A proline set in a helix marks one edge of the binding site on this target, the alpha-D-glucose-1-phosphate phosphatase YihX from Acidobacteriota (the sequence may be a single domain of it). The site continues across a short loop and along another helix, and the binder is a helical miniprotein of 63 residues. All structures and outcomes here are computed predictions, not laboratory measurements.

Target: MQAAKALDESVLDNEDMTPRPSVLLFDLGGVLVDFSGVEDLRPLLPEVLDDEALLARWAACPHSLAYGAGQLTTDEFVPLFLRDWRIALEPAVFRTAWQGWVRGWLPGAAALIQELRPQYRLAALSNSNAAHWEQLARLGMLDAFDLALGSHELGVRKPDPDIYRQALRRLAVPAAEVSFFDDSAANVDAARGLGLQAVQVDGPDAVRRHLEAATLI

Starting binder: MSEAFEILNRYVRRYDESDGRFPEEIFDEFLDAVADFKSPSAAYLIDLLERYIANGGARAQAR

A model of the two together, with the target as the first chain:
Amino acid sequence: MQAAKALDESVLDNEDMTPRPSVLLFDLGGVLVDFSGVEDLRPLLPEVLDDEALLARWAACPHSLAYGAGQLTTDEFVPLFLRDWRIALEPAVFRTAWQGWVRGWLPGAAALIQELRPQYRLAALSNSNAAHWEQLARLGMLDAFDLALGSHELGVRKPDPDIYRQALRRLAVPAAEVSFFDDSAANVDAARGLGLQAVQVDGPDAVRRHLEAATLI
Amino acid sequence: MSEAFEILNRYVRRYDESDGRFPEEIFDEFLDAVADFKSPSAAYLIDLLERYIANGGARAQAR
């Protein structure tokens, strides 16, 4: 009976069990980071847009998309954006406004990170850009992660499957060992398609609740 | 409010051309120049100029 049990454990346990995650991979904005977002554009615009129109224009902006995919430098992006959005600011002043979108950690994020670090590798995967990444680094926030990956460095944005493949190569673990937390359903669905244990969450409290419910903390 | 933006840009140029000298004087003069503007955009521009000066202006970004 003992020999059969040892054989059964080596075969059946490996085949029937979802592995515990060894890596927690986080989106930043809306999950761990207080990111003001496009509402800080409103006071700079010559026209009044409601939130829905502003978000739609932002989502469709070809310069912001290219910048977020690393196809434009900050010095190339800023003049194009100012022209197309008709923002009457000097480029250096606008860069200050733009970097101010990064406000800091959301309430509870720093404490959560401190609790998780002894138990897990922590990584970040964010749709970002060079100027926001510089600000995150300047605030010491990227140091919270063993690996921090921005879309502008990887050359593609979530939910493109290639960003998840690149992240997995850099993490050097199977997709099933990665728990991915993002506030976007599209990003979560794409990650699941690549085999990540992806969860849609909004804020650090939702991350904590998920981890507690799964008995991972 | 293109007028408030034009005023802001004038004071930004003055600050940068002075190599960041006289930040309080420039900021106080800007406040006076936009004192009659009662829009949320004017309040935002005041805060933005303050942050720009605190961050060291254009030279701090030219690396």

Each design makes one mutation in the binder and is compared with the parent sequence, meaning the best design so far.

Q: What does N9R do in the binder's first helix?

A: It comes out far behind in the prediction. The binder's Asn9 hydrogen bonds to the backbone of target Ala88 and Glu90 and rests against Glu90. With arginine, the complex cannot be modelled with confidence. A positive charge near a glutamate looks attractive, but the long side chain probably fails to reproduce asparagine's close fit to the loop.

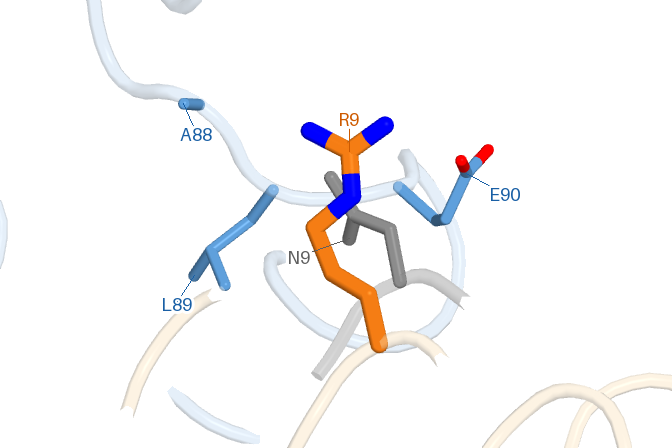
N9R beside target Ala88, Leu89 and Glu90, with the old side chain gray, the new one orange and the target's residues blue. Dashes in these pictures mark polar contacts in a single prediction; the text counts only contacts that most of the models share.

Q: How does S41Q, in the binder's third helix, fare?

A: This design is predicted to bind better and becomes the parent sequence. Serine and glutamine both hydrogen bond to the backbone of target Pro43, while the binder's Asn9 loses its contacts with Glu90. The longer glutamine may reach the proline's carbonyl more comfortably, though the contacts alone do not account for the gain.

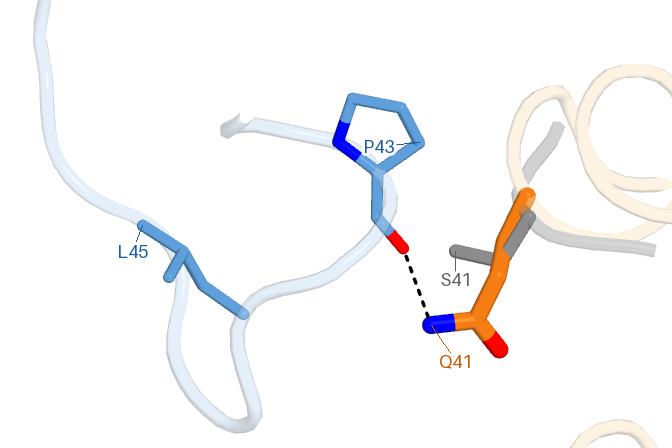
S41Q near target Pro43 and Leu45.

Q: What comes of F5Y, in the first helix?

A: Predicted binding is much worse. The binder's Phe5 lies against target Leu44, Ala88 and Leu89. Tyrosine keeps that packing and adds hydrogen bonds to the backbone of Pro43 and Leu44. Elsewhere, binder Gln41 settles against Pro43 and binder Leu48 leaves Leu89. The new bonds make the result surprising, but burying a hydroxyl in this greasy patch may cost more than they repay.

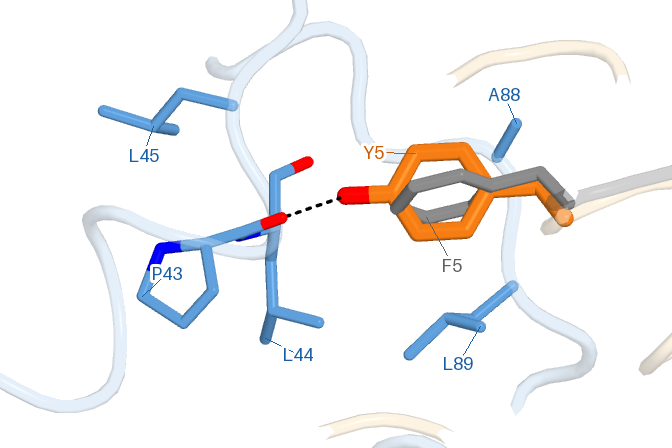
F5Y among target Pro43, Leu44, Leu45, Ala88 and Leu89.

Q: And N55V, in the third helix?

A: The prediction is essentially unchanged, so the parent sequence stays. Asparagine and valine both only graze target Thr96, which suggests that polarity matters little at this fringe position.

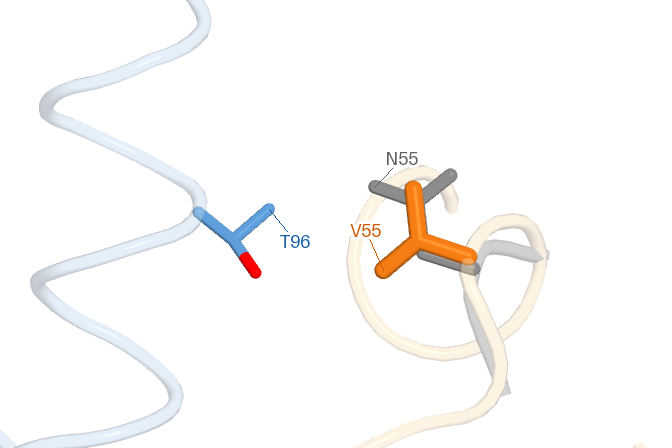
N55V next to target Thr96.

Q: What is the effect of Q41W?

A: The design falls far behind the parent sequence in the prediction. Tryptophan leans on target Pro43 but gives up glutamine's hydrogen bond to its backbone, and binder Leu48 loses touch with Leu89. Aromatic rings often pair well with proline, yet here that packing seems a poor substitute for the bond.

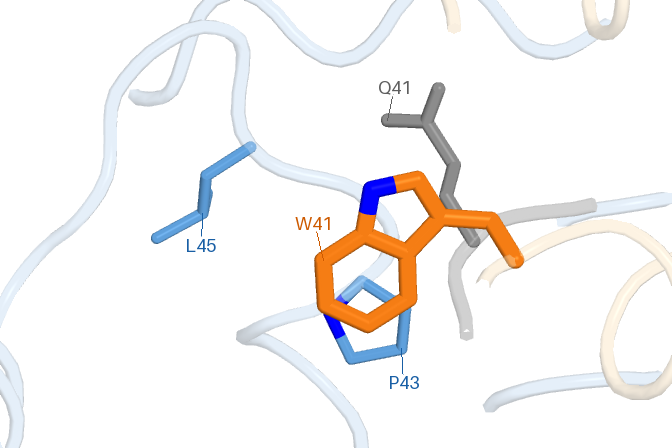
Q41W with target Pro43 and Leu45.

Q: How does L48Y, midway along the third helix, turn out?

A: It is predicted to bind far worse. The binder's Leu48 sits at the heart of the interface, against target Leu89, Val93, Thr96 and Ala97. With tyrosine, no reliable bound arrangement emerges. A space that suits leucine is probably too tight for a long, rigid ring with a polar tip.

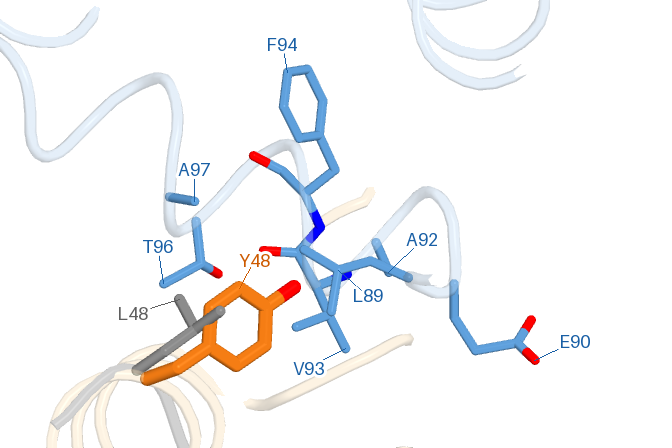
L48Y laid onto the parent sequence's pose, among target Leu89, Glu90, Ala92, Val93, Phe94, Thr96 and Ala97.

Q: What about Q61Y, in the binder's C-terminal tail?

A: It comes out ahead in the prediction and is carried forward alongside S41Q. Gln61 packs against target Ala92 and Arg95, with hydrogen bonds to the Ala92 backbone and to Thr96. Tyrosine retains the packing and the Thr96 bond, trades the Ala92 backbone bond for one to the Thr96 backbone, and also bonds to Gln99. Either the broad ring or the new bonds could be responsible.

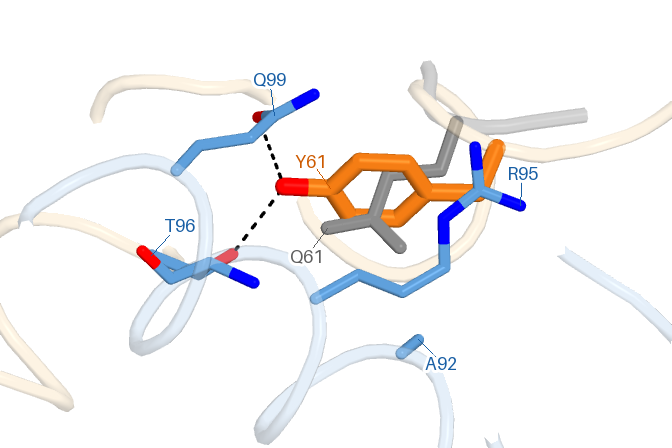
Q61Y against target Ala92, Arg95, Thr96 and Gln99.

Q: Where does Q41Y leave the design?

A: It ends up far behind in the prediction. Like tryptophan, tyrosine rests on target Pro43 without bonding to its backbone. The binder's Met1 also loses Ala88, and its Leu48 loses Leu89. Again, a ring appears unable to replace that hydrogen bond.

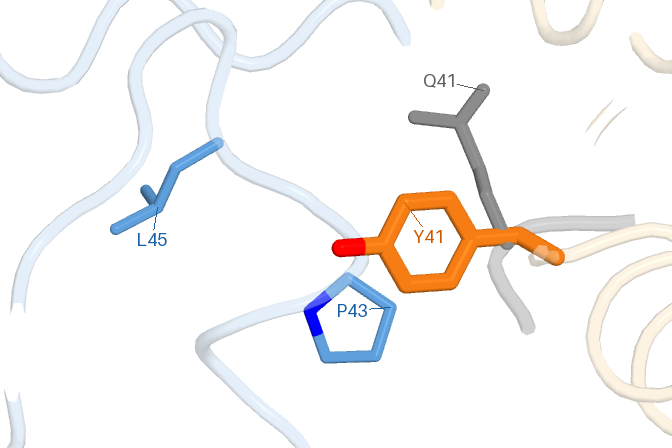
Q41Y beside target Pro43 and Leu45.

Q: What happens with Q41D?

A: Much weaker binding is predicted. Aspartate makes no lasting contact with the target, and binder Leu48 again parts from Leu89. A charged carboxylate has no hydrogen to offer the carbonyl of target Pro43. Since serine and glutamine both make that bond, the likely need here is a hydrogen bond donor of modest bulk.

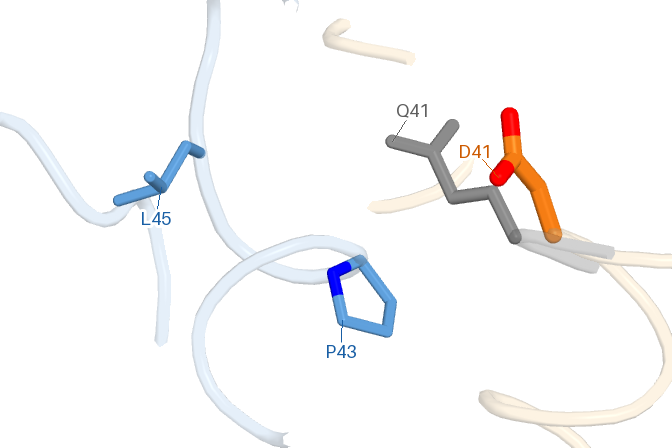
Q41D near target Pro43 and Leu45.

Q: How does F5M compare?

A: The prediction puts it ahead, and F5M joins S41Q+Q61Y in the parent sequence. Methionine keeps phenylalanine's contacts with target Ala88 and Leu89 but drops Leu44. Meanwhile, binder Tyr44 gains packing on target Asp40. A flexible, nonpolar chain may let the binder settle better than either ring does. Binder Leu48 loses Leu89 here too, so that loss alone is unlikely to explain the earlier setbacks.

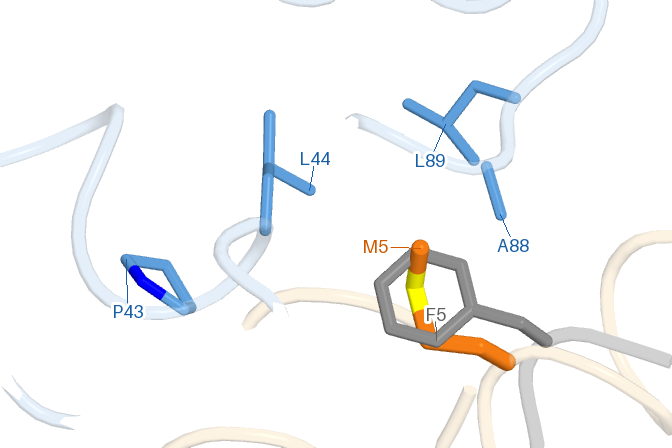
F5M among target Pro43, Leu44, Ala88 and Leu89.

Q: What does Y61F change?

A: The two designs finish about level in the prediction, and tyrosine stays. In the current parent sequence, Tyr61 packs on target Ala92, Arg95 and Gln99 and hydrogen bonds to Thr96 and Gln99. Phenylalanine keeps the packing with none of the bonds. The earlier gain over glutamine therefore probably comes mainly from the ring.

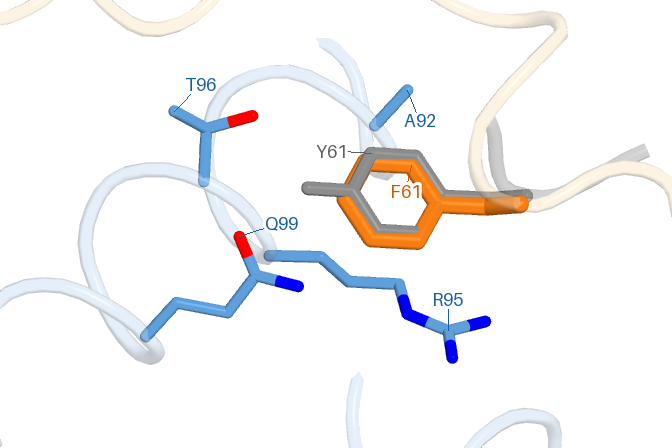
Y61F against target Ala92, Arg95, Thr96 and Gln99.

Q: How does Y44V, in the third helix, perform?

A: It is predicted to bind far worse. The binder's Tyr44 spans target Asp40, Pro43 and Leu44, whereas valine reaches only Pro43. The short side chain presumably leaves much of this surface uncovered.

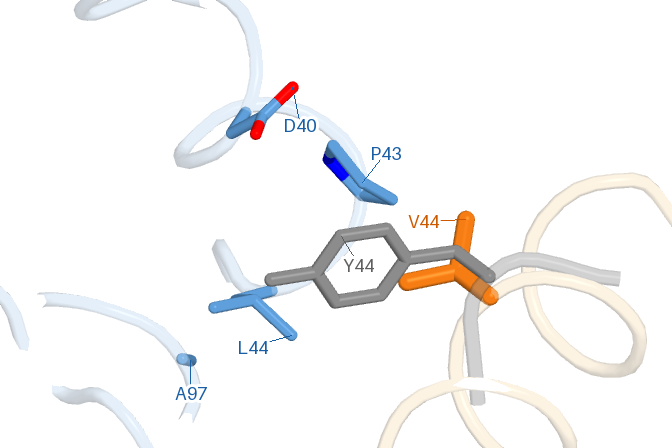
Y44V with target Asp40, Pro43, Leu44 and Ala97.

Q: And Y44I?

A: This design also lands far behind in the prediction. Isoleucine likewise touches only target Pro43, losing Asp40 and Leu44. A salt bridge appears between binder Arg63 and target Asp75, but evidently does not make up the difference.

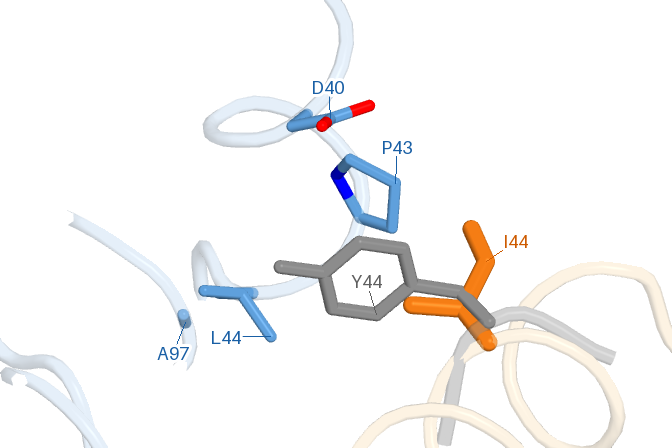
Y44I beside target Asp40, Pro43, Leu44 and Ala97.

Q: What is the result of Y44L?

A: Predicted binding again drops sharply. Leucine touches target Asp40, Pro43 and Leu44 just as tyrosine does, although binder Tyr61 loses its hydrogen bond to Gln99. Given Y61F, that loss is an unlikely cause, so the contacts leave the drop unexplained. Taken together, valine, isoleucine and leucine suggest that this spot needs tyrosine's flat ring, its hydroxyl, or both.

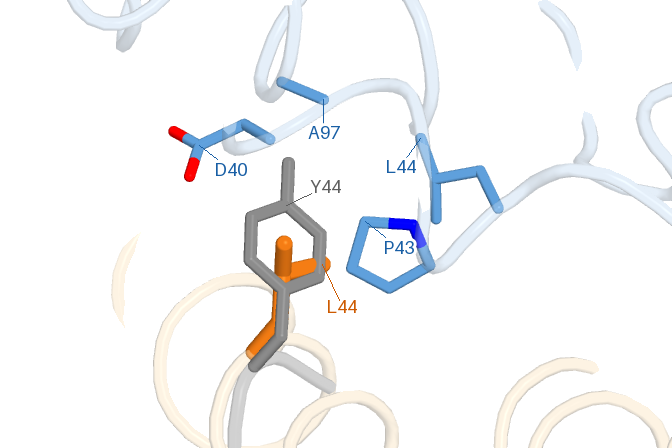
Y44L near target Asp40, Pro43, Leu44 and Ala97.

Q: What does A58S do in the binder's tail?

A: It makes no appreciable difference to the prediction and is not kept. Alanine and serine each merely brush target Ala92, so the added hydroxyl seems to find nothing useful.

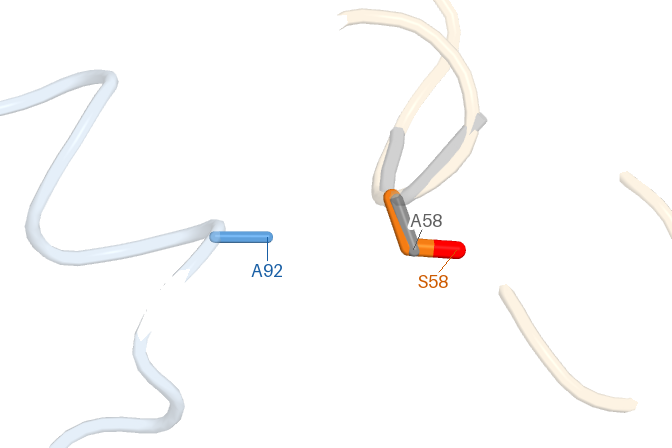
A58S next to target Ala92.

The best design overall carries F5M+S41Q+Q61Y. It has a confidently modelled interface and is predicted to bind far better than the starting binder.

Final binder: MSEAMEILNRYVRRYDESDGRFPEEIFDEFLDAVADFKSPQAAYLIDLLERYIANGGARAYAR

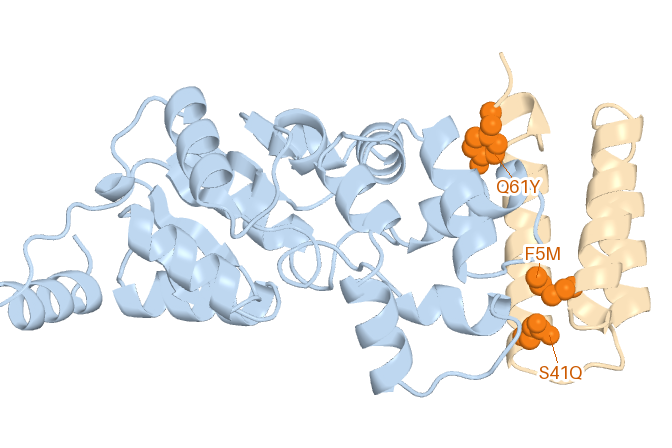
The whole final complex, with the target pale blue, the binder pale orange and the side chains that differ from the start shown as orange spheres.

Around target Pro43, the predictions favor a neutral hydrogen bond donor at binder position 41, with glutamine ahead of serine, and tyrosine at 44 to cover target Asp40, Pro43 and Leu44. They count against large rings or aspartate at 41 and branched aliphatic side chains at 44.

At the target loop containing Ala88 and Leu89, they favor flexible, nonpolar methionine at binder position 5 and compact asparagine at 9, bonded to the Ala88 backbone. Tyrosine at 5 and arginine at 9 both fare badly.

Along the target helix from Ala92 to Gln99, they favor leucine over bulky tyrosine at binder position 48, and an aromatic ring at 61, where the hydroxyl seems optional. The binder's Val12, Arg51 and Tyr52 also contact this helix but remain untested, while positions 55 and 58 appear indifferent to the changes tried. Overall, the predictions favor side chains whose shape and chemistry fit each spot, and extra hydrogen bonds alone do not guarantee a gain.